The starting design is a 112-residue nanobody (VHH) modelled against a mostly helical patch on the anti-sigma factor antagonist from Synechococcus sp. PCC 7502.

Target sequence: MITKCLELLQLSKKVVIFKPNGRLDAESYAQIRTEAMAIANTNPDILVVDLENIAFVDSRGLGLLITLLKLMRSREGQLVLCSVRQEVQALLELTNTDRLFEISEHYPSNLN

Starting nanobody: EVQLVESGGGLVQAGGSLRLSCVASGITLEDNYIAWYRQPPGNERDWVATIFETSINYADSVKGRFTVSRDNAKNTLYLQMNSLEPEDTATYYCWDLENDIWGQGTLVTVSS

Predicted structure:
Amino acid sequence: MITKCLELLQLSKKVVIFKPNGRLDAESYAQIRTEAMAIANTNPDILVVDLENIAFVDSRGLGLLITLLKLMRSREGQLVLCSVRQEVQALLELTNTDRLFEISEHYPSNLN
Amino acid sequence: EVQLVESGGGLVQAGGSLRLSCVASGITLEDNYIAWYRQPPGNERDWVATIFETSINYADSVKGRFTVSRDNAKNTLYLQMNSLEPEDTATYYCWDLENDIWGQGTLVTVSS
């Protein structure tokens, strides 16, 4: 019943979930960045980026994930990626960025 | 504007050494995810090594032979390549993932 992402939510820390839709690429970058930064600026202890509804990430989108990672680390917080589809996992592996991120198993999208 | 300029490539005998440089402007290399990639003739770009914050990681094919270092005062990334083999023949690029900027590349040719 409880997944890795749910376990993080149960740590009695400030956990905020950002669940973007569509694509995380050069065309959507500006919109997604604005939404993500607004959430990150609430200063969560853990920012969970739920990628269940993201089927495509390019280098620009990956750069945004790195920017969020740096921001969370600068505030002594954590960034966790959840629900990473096979296509996105392949990009992370191809670029060797998968070792930078805490990546959790896919979980039901009704957790908010 | 962000610019990366590689240099130090050339012709070297198998077993020899070369040191490549990547000089950056418009960014601070210390703050960014920076990687070395190489493109063998007629092939796709392959990951070689990454430096991010204090972490340095290498592809298995170069581990033990190649060393990355960074001179923050000169905003320069180095790739020391030892025990070179013909398979190391490629154009070598540095990449700033966050800005998705590549240098022009520097050609390394390793003769048998």

All structures and changes in binding here are computed, not measured. Numbering runs sequentially along each chain, with no antibody scheme, and residues are the binder's unless labelled as the target's.

In CDR1, Tyr33 rests on target Ile66, Thr97 and Leu100 and hydrogen-bonds to the backbone of target Thr95 and Asn96. In CDR2, Phe52 covers target Ile66, Leu69, Lys70 and Leu100, while Glu53 forms a salt bridge with target Arg73. CDR3 sets Leu97 against target Leu62 and Ile66 and pairs Glu98 with target Lys70, which also hydrogen-bonds to Asn32 and the Asp31 backbone. Each variant is made from the baseline, meaning the best design so far, and compared with it.

## Variant 1: positions 95, 97 and 98

With tyrosine in place of Trp95, isoleucine in place of Leu97 and tyrosine in place of Glu98, predicted affinity falls sharply. The variant has no reliable docked position, so its contacts are unknown. Tyrosine cannot reproduce Glu98's salt bridge to target Lys70, which is a plausible cost, but any of these CDR3 mutations could contribute.

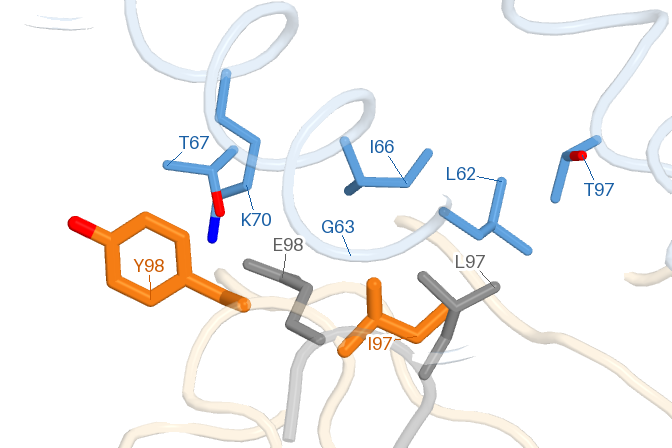
Tyrosine in place of Glu98 and isoleucine in place of Leu97 near target Leu62, Ile66 and Lys70, with old side chains gray, new ones orange and target residues blue. These views use one predicted model apiece and draw its polar contacts as dashes; the description keeps to bonds found in a majority of the models.

## Variant 2: positions 31, 33 and 52

Swapping in glutamine for Asp31, threonine for Tyr33 and aspartate for Phe52 is predicted to leave a much weaker binder. No convincing complex emerges. Two aromatic rings that covered target Ile66 and Leu100 give way to small polar groups, probably a poor match for that greasy surface, though the individual effects cannot be separated.

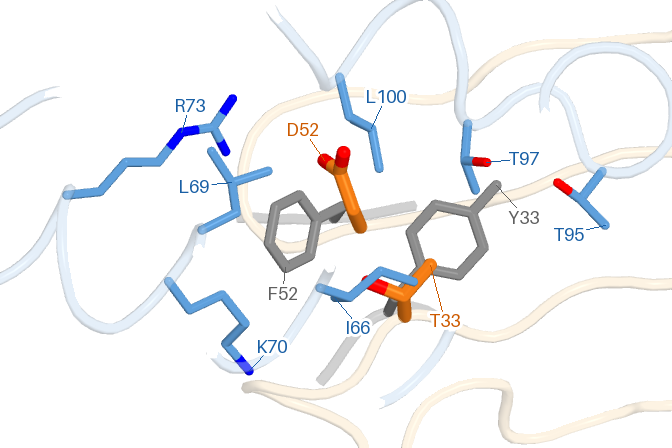
Threonine in place of Tyr33 and aspartate in place of Phe52, near target Ile66, Leu69, Lys70 and Leu100.

## Variant 3: position 99

Here's what aspartate in place of Asn99 does: it keeps predicted affinity about the same. Either side chain only grazes target Arg60 from CDR3, so the added negative charge finds no salt bridge. Elsewhere, Trp95 gains packing on target Ser59, while Tyr33 slips off target Ile66 and Phe52 off target Leu69. The starting design remains the baseline.

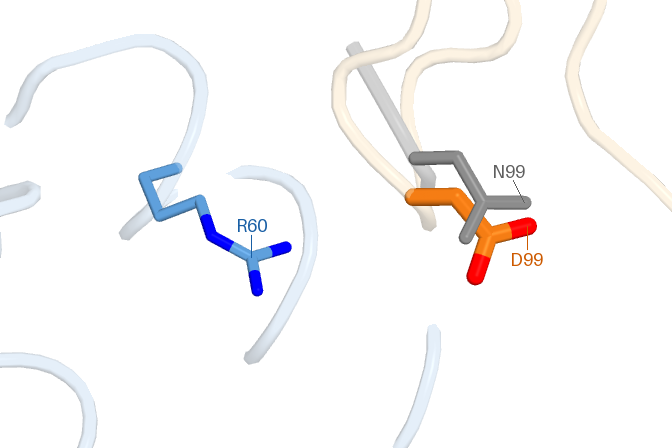
Aspartate in place of Asn99, beside target Arg60.

## Variant 4: positions 55 and 99

Assuming the binder acquires glycine in place of Ser55 and aspartate in place of Asn99, the complex is expected to be more stable. Position 55, in CDR2, makes no lasting target contact either way, and position 99 stays marginal. Tyr33, however, trades its contacts with target Thr95, Asn96 and Thr97 for packing on target Lys70 and a hydrogen bond to target Arg73. Glu98 adds a hydrogen bond to target Thr67.

Since Asp99 alone is neutral, the gain points to the glycine or the pairing, perhaps because glycine's backbone freedom lets the binder settle differently. Both mutations enter the baseline.

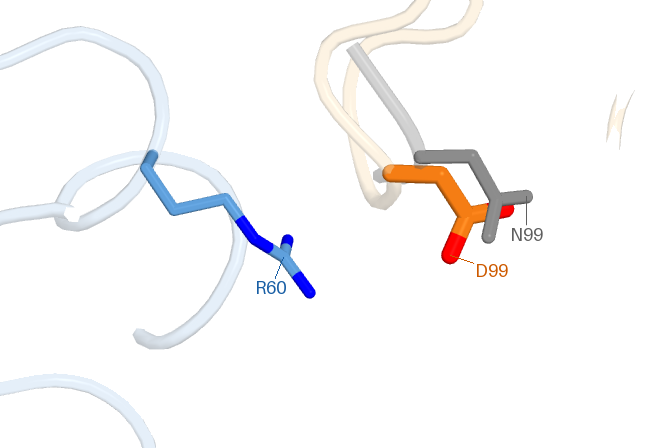
Aspartate in place of Asn99, one of this variant's two mutations, with target Arg60.

## Variant 5: position 99

If the binder carries proline in place of Asp99, it is predicted to bind far less strongly. Asp99 hardly meets target Arg60, yet the variant cannot be placed reliably on the target. Proline restricts the backbone and removes its amide hydrogen, so it may distort CDR3 between Glu98 and Asp100, both of which engage the target.

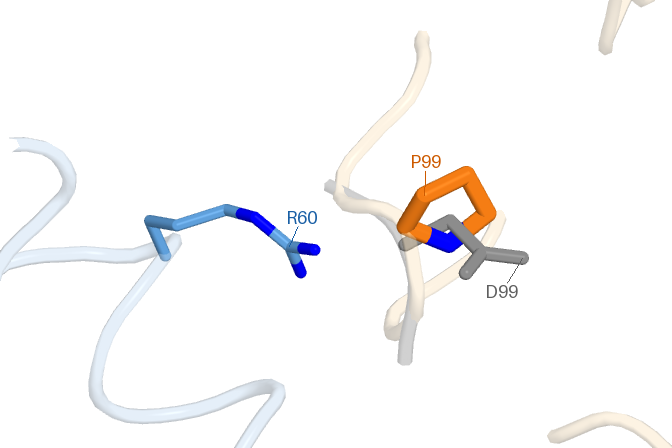
Proline in place of Asp99 near target Arg60, with the variant overlaid on the baseline's pose.

## Variant 6: position 95

Quick pass on leucine in place of Trp95: it seems to hurt predicted binding. The tryptophan leans on target Thr95, whereas leucine keeps no consistent contact. Leu97 also loses its packing on target Ile66, and Asp100 its hydrogen bond to the backbone of target Arg60. The large ring may both reach the target and brace CDR3, and it stays.

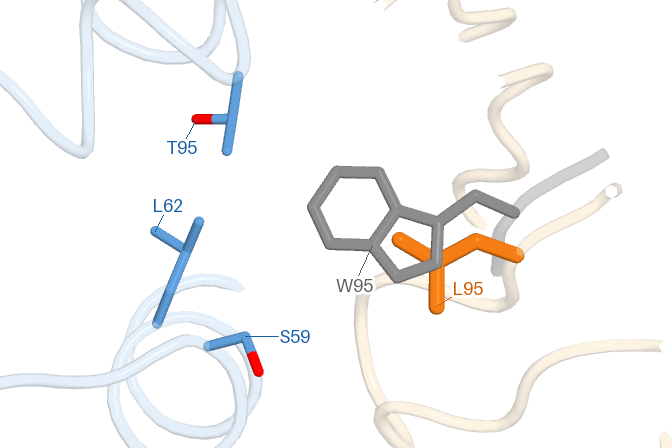
Leucine in place of Trp95, near target Ser59, Leu62 and Thr95.

## Variant 7: position 100

With tryptophan in place of Asp100, computed affinity drops steeply. This CDR3 aspartate nestles against target Ser59 and Arg60, hydrogen-bonding to the serine and to the arginine's backbone. The variant finds no dependable binding mode. A bulky indole cannot accept hydrogen bonds as a carboxylate does, and it may not fit the space.

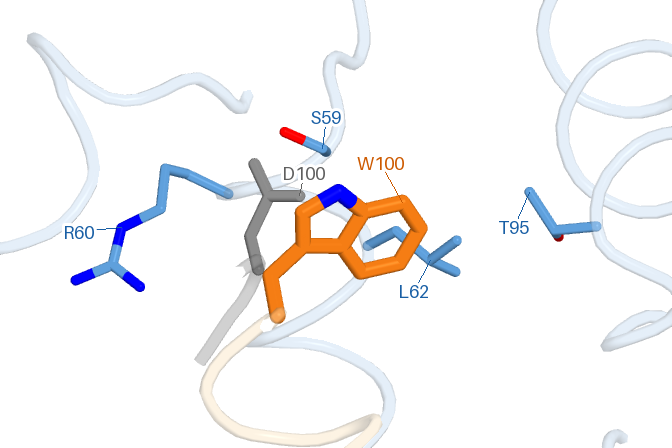
Tryptophan in place of Asp100, near target Ser59, Arg60, Leu62 and Thr95.

## Variant 8: position 99

Swapping in threonine for Asp99 is expected to leave an about equally good binder. Both merely brush target Arg60. Tyr33's packing on target Lys70 and Asp100's bond to the backbone of target Arg60 disappear at no evident cost. A negative charge at position 99 looks unnecessary, though the baseline keeps aspartate.

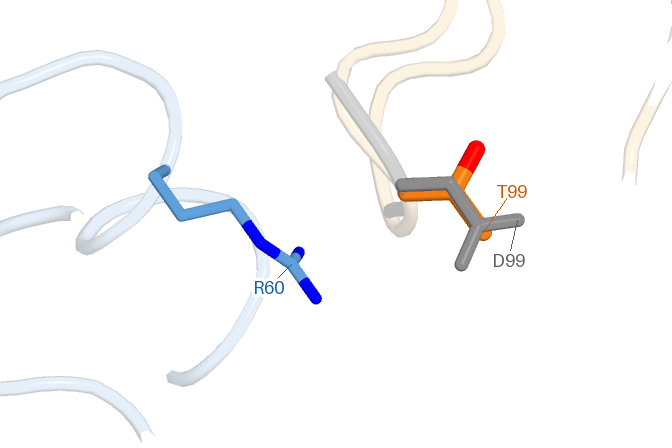
Threonine in place of Asp99, beside target Arg60.

## Variant 9: position 97

Here's what isoleucine in place of Leu97 does by itself: it lowers predicted affinity. Leucine lies against target Ile66, while isoleucine meets target Leu62 and Thr97 instead, and Asp100 loses its hold on target Arg60. The two side chains match in size and are both hydrophobic, so shape is the likely issue: branching next to the backbone may shift the loop. Leucine stays.

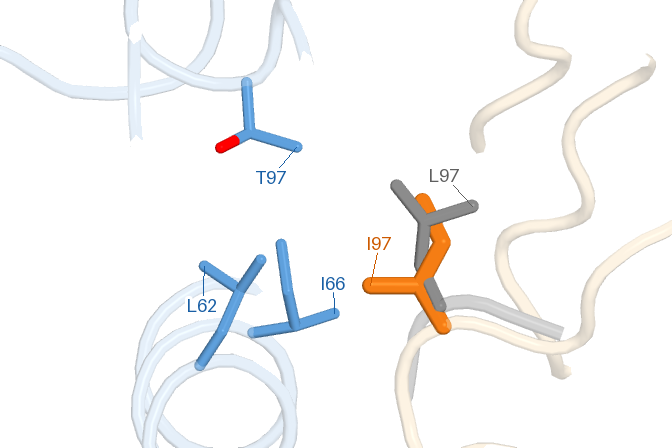
Isoleucine in place of Leu97, among target Leu62, Ile66 and Thr97.

## Variant 10: position 53

Assuming the binder takes isoleucine in place of Glu53, the modelled complex is far less stable. Glu53 supplies a salt bridge to target Arg73, and after the mutation the binder's placement is uncertain. A hydrocarbon side chain offers arginine neither a countercharge nor a hydrogen bond, which probably explains the loss.

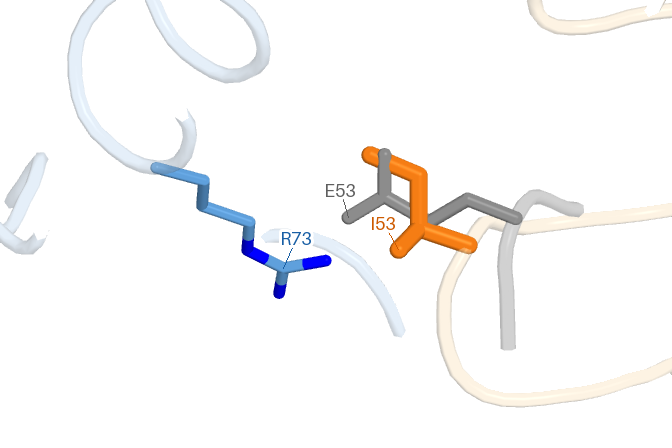
Isoleucine in place of Glu53, beside target Arg73.

## Variant 11: positions 32, 98 and 99

If the binder carries glutamate in place of Asn32, aspartate in place of Glu98 and serine in place of Asp99, it is predicted to bind much more weakly. No trustworthy arrangement is found. In the baseline, Asn32 and Asp99 are peripheral, but Glu98 pairs with target Lys70 and hydrogen-bonds to target Thr67 and, through its backbone, target Arg60. Aspartate keeps the charge with less reach, making it a reasonable suspect, although it is not tested alone.

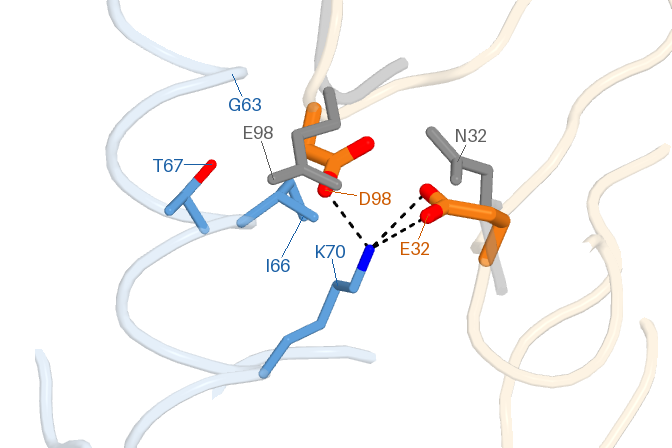
Aspartate in place of Glu98 and glutamate in place of Asn32, near target Ile66, Thr67 and Lys70.

## Variant 12: position 32

Quick pass on alanine in place of Asn32: it seems to help predicted binding. Old and new side chains both just skim target Lys70, and the only other contact change is the loss of Asp100's bond to the backbone of target Arg60. The contacts don't explain this gain. Ala32 joins the baseline.

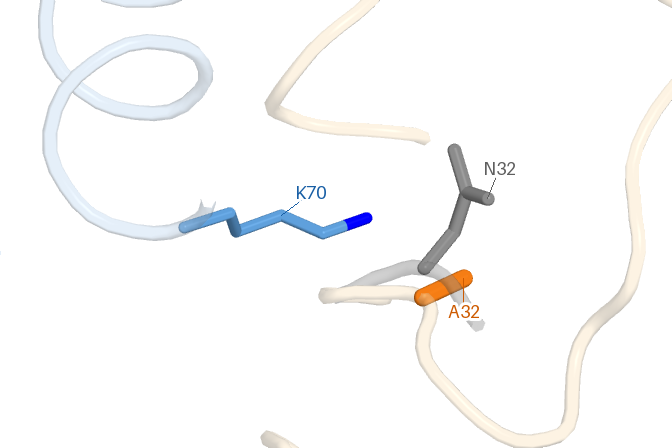
Alanine in place of Asn32, beside target Lys70.

## Variant 13: positions 30, 97 and 99

With lysine in place of Glu30, alanine in place of Leu97 and asparagine in place of Asp99, predicted affinity falls a long way. Position 30, in CDR1, has no steady contact in either form. Position 97 sits loosely near target Ser59, Gly63 and Ile66 before and after, and position 99 loses its faint touch on target Arg60. Tyr33 shifts from target Lys70 and Arg73 to target Thr97. Less hydrophobic bulk, or added positive charge against a basic site, could be responsible, but neither is isolated.

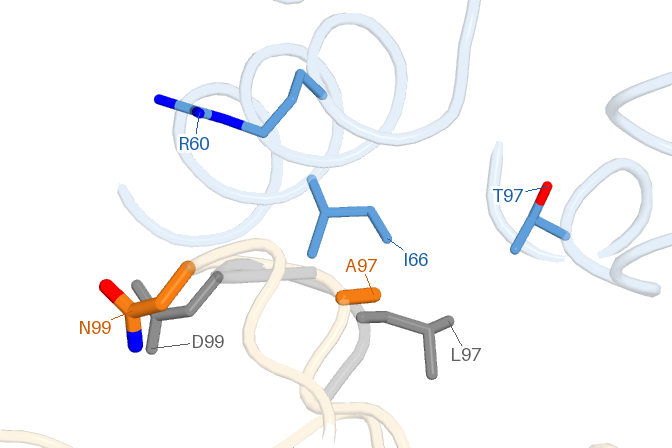
Alanine in place of Leu97 and asparagine in place of Asp99, near target Arg60, Ile66 and Thr97.

## Variant 14: position 52

Swapping in serine for Phe52 is predicted to give a stronger binder. In this baseline the ring packs only against target Leu100, which serine scarcely reaches. Meanwhile, Asp31 gains a salt bridge to target Lys70. Removing the ring may let the neighbouring CDR1 sit more comfortably, outweighing the lost packing. Ser52 is carried forward.

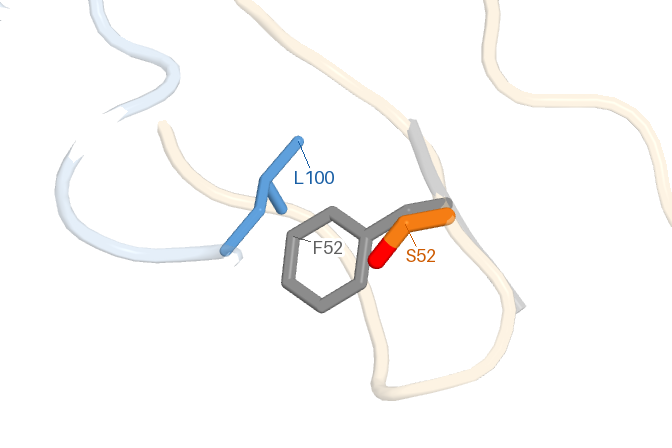
Serine in place of Phe52, beside target Leu100.

## Variant 15: positions 31, 52 and 99

Here's what asparagine in place of Asp31, glycine in place of Ser52 and serine in place of Asp99 do together: they raise predicted affinity. Position 31 gives up its salt bridge and backbone hydrogen bond to target Lys70, position 52 drifts clear of target Leu100, and position 99 still only brushes target Arg60. These contacts don't account for the improvement, and no single mutation can take the credit. All three enter the baseline.

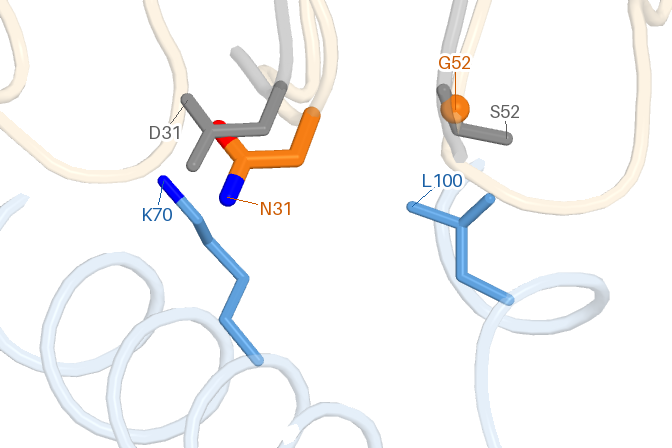
Asparagine in place of Asp31 and glycine in place of Ser52, near target Lys70 and Leu100.

## Variant 16: position 100

Assuming the binder acquires glutamate in place of Asp100, the complex is expected to be much less stable. Glutamate preserves the packing and hydrogen bond with target Ser59. However, Glu98 loses its backbone bond to target Arg60 and its packing on target Lys70, while the Asn31 backbone picks up a bond to that lysine. The extra methylene may push CDR3 out of position even though the local contact survives.

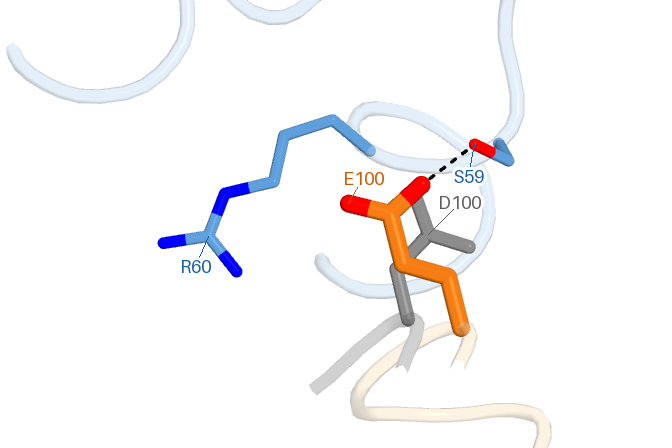
Glutamate in place of Asp100, near target Ser59 and Arg60.

## Variant 17: position 33

If the binder carries arginine in place of Tyr33, it is predicted to bind far less strongly. The tyrosine lies across target Ile66, Leu69, Lys70 and Leu100, whereas the arginine variant has no well-defined bound position. A flexible cation is probably a poor substitute for a ring on this hydrophobic patch, especially beside target Lys70 and Arg73.

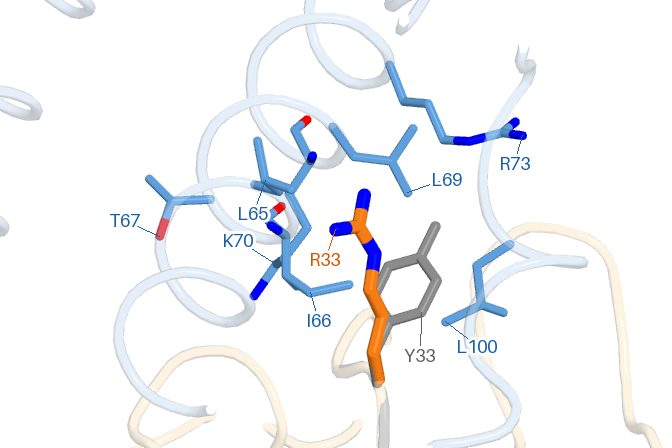
Arginine in place of Tyr33, overlaid on the baseline's pose, near target Ile66, Leu69, Lys70, Arg73 and Leu100.

## The resulting design

Variant 15 is the best overall, with predicted binding far better than the start. It differs from the starting nanobody in carrying Asn31, Ala32, Gly52, Gly55 and Ser99.

Final sequence: EVQLVESGGGLVQAGGSLRLSCVASGITLENAYIAWYRQPPGNERDWVATIGETGINYADSVKGRFTVSRDNAKNTLYLQMNSLEPEDTATYYCWDLESDIWGQGTLVTVSS

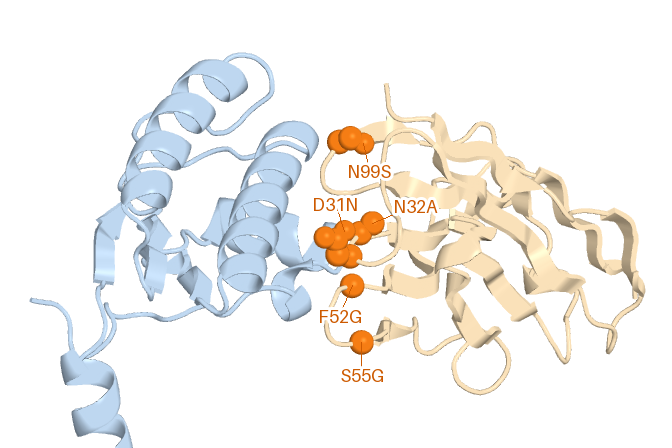
The whole final complex, with the target pale blue, the binder pale orange and side chains that differ from the start shown as orange spheres.

## What this target wants

The predictions favor a hydrophobic centre flanked by acidic side chains. At the centre, the aromatic Tyr33 covers target Ile66, Leu69, Lys70 and Leu100, and Leu97 adds packing on target Ile66. Around them, Glu53 meets target Arg73, Glu98 engages target Thr67 and Lys70, and Asp100 hydrogen-bonds to target Ser59. Tryptophan is preferred to leucine at position 95.

The final interface, which is confidently modelled, also has Tyr37 bonding to the backbone of target Thr95, Trp47 against target Asn96 and Thr50 against target Leu100. Lys63 lies near target Arg99, a possible repulsion. None of these four binder positions is tested.

At the periphery, the predictions favor small residues: alanine at 32, serine or glycine at 52, and glycine at 55, with both glycines tested only alongside other mutations. Position 99 accepts several small polar side chains.

They disfavor proline at 99, arginine at 33, isoleucine at 53 and bulk at 100. Even conservative swaps in CDR3 deserve caution, since isoleucine at 97 and glutamate at 100 each keep the chemistry, change the geometry and lower predicted affinity.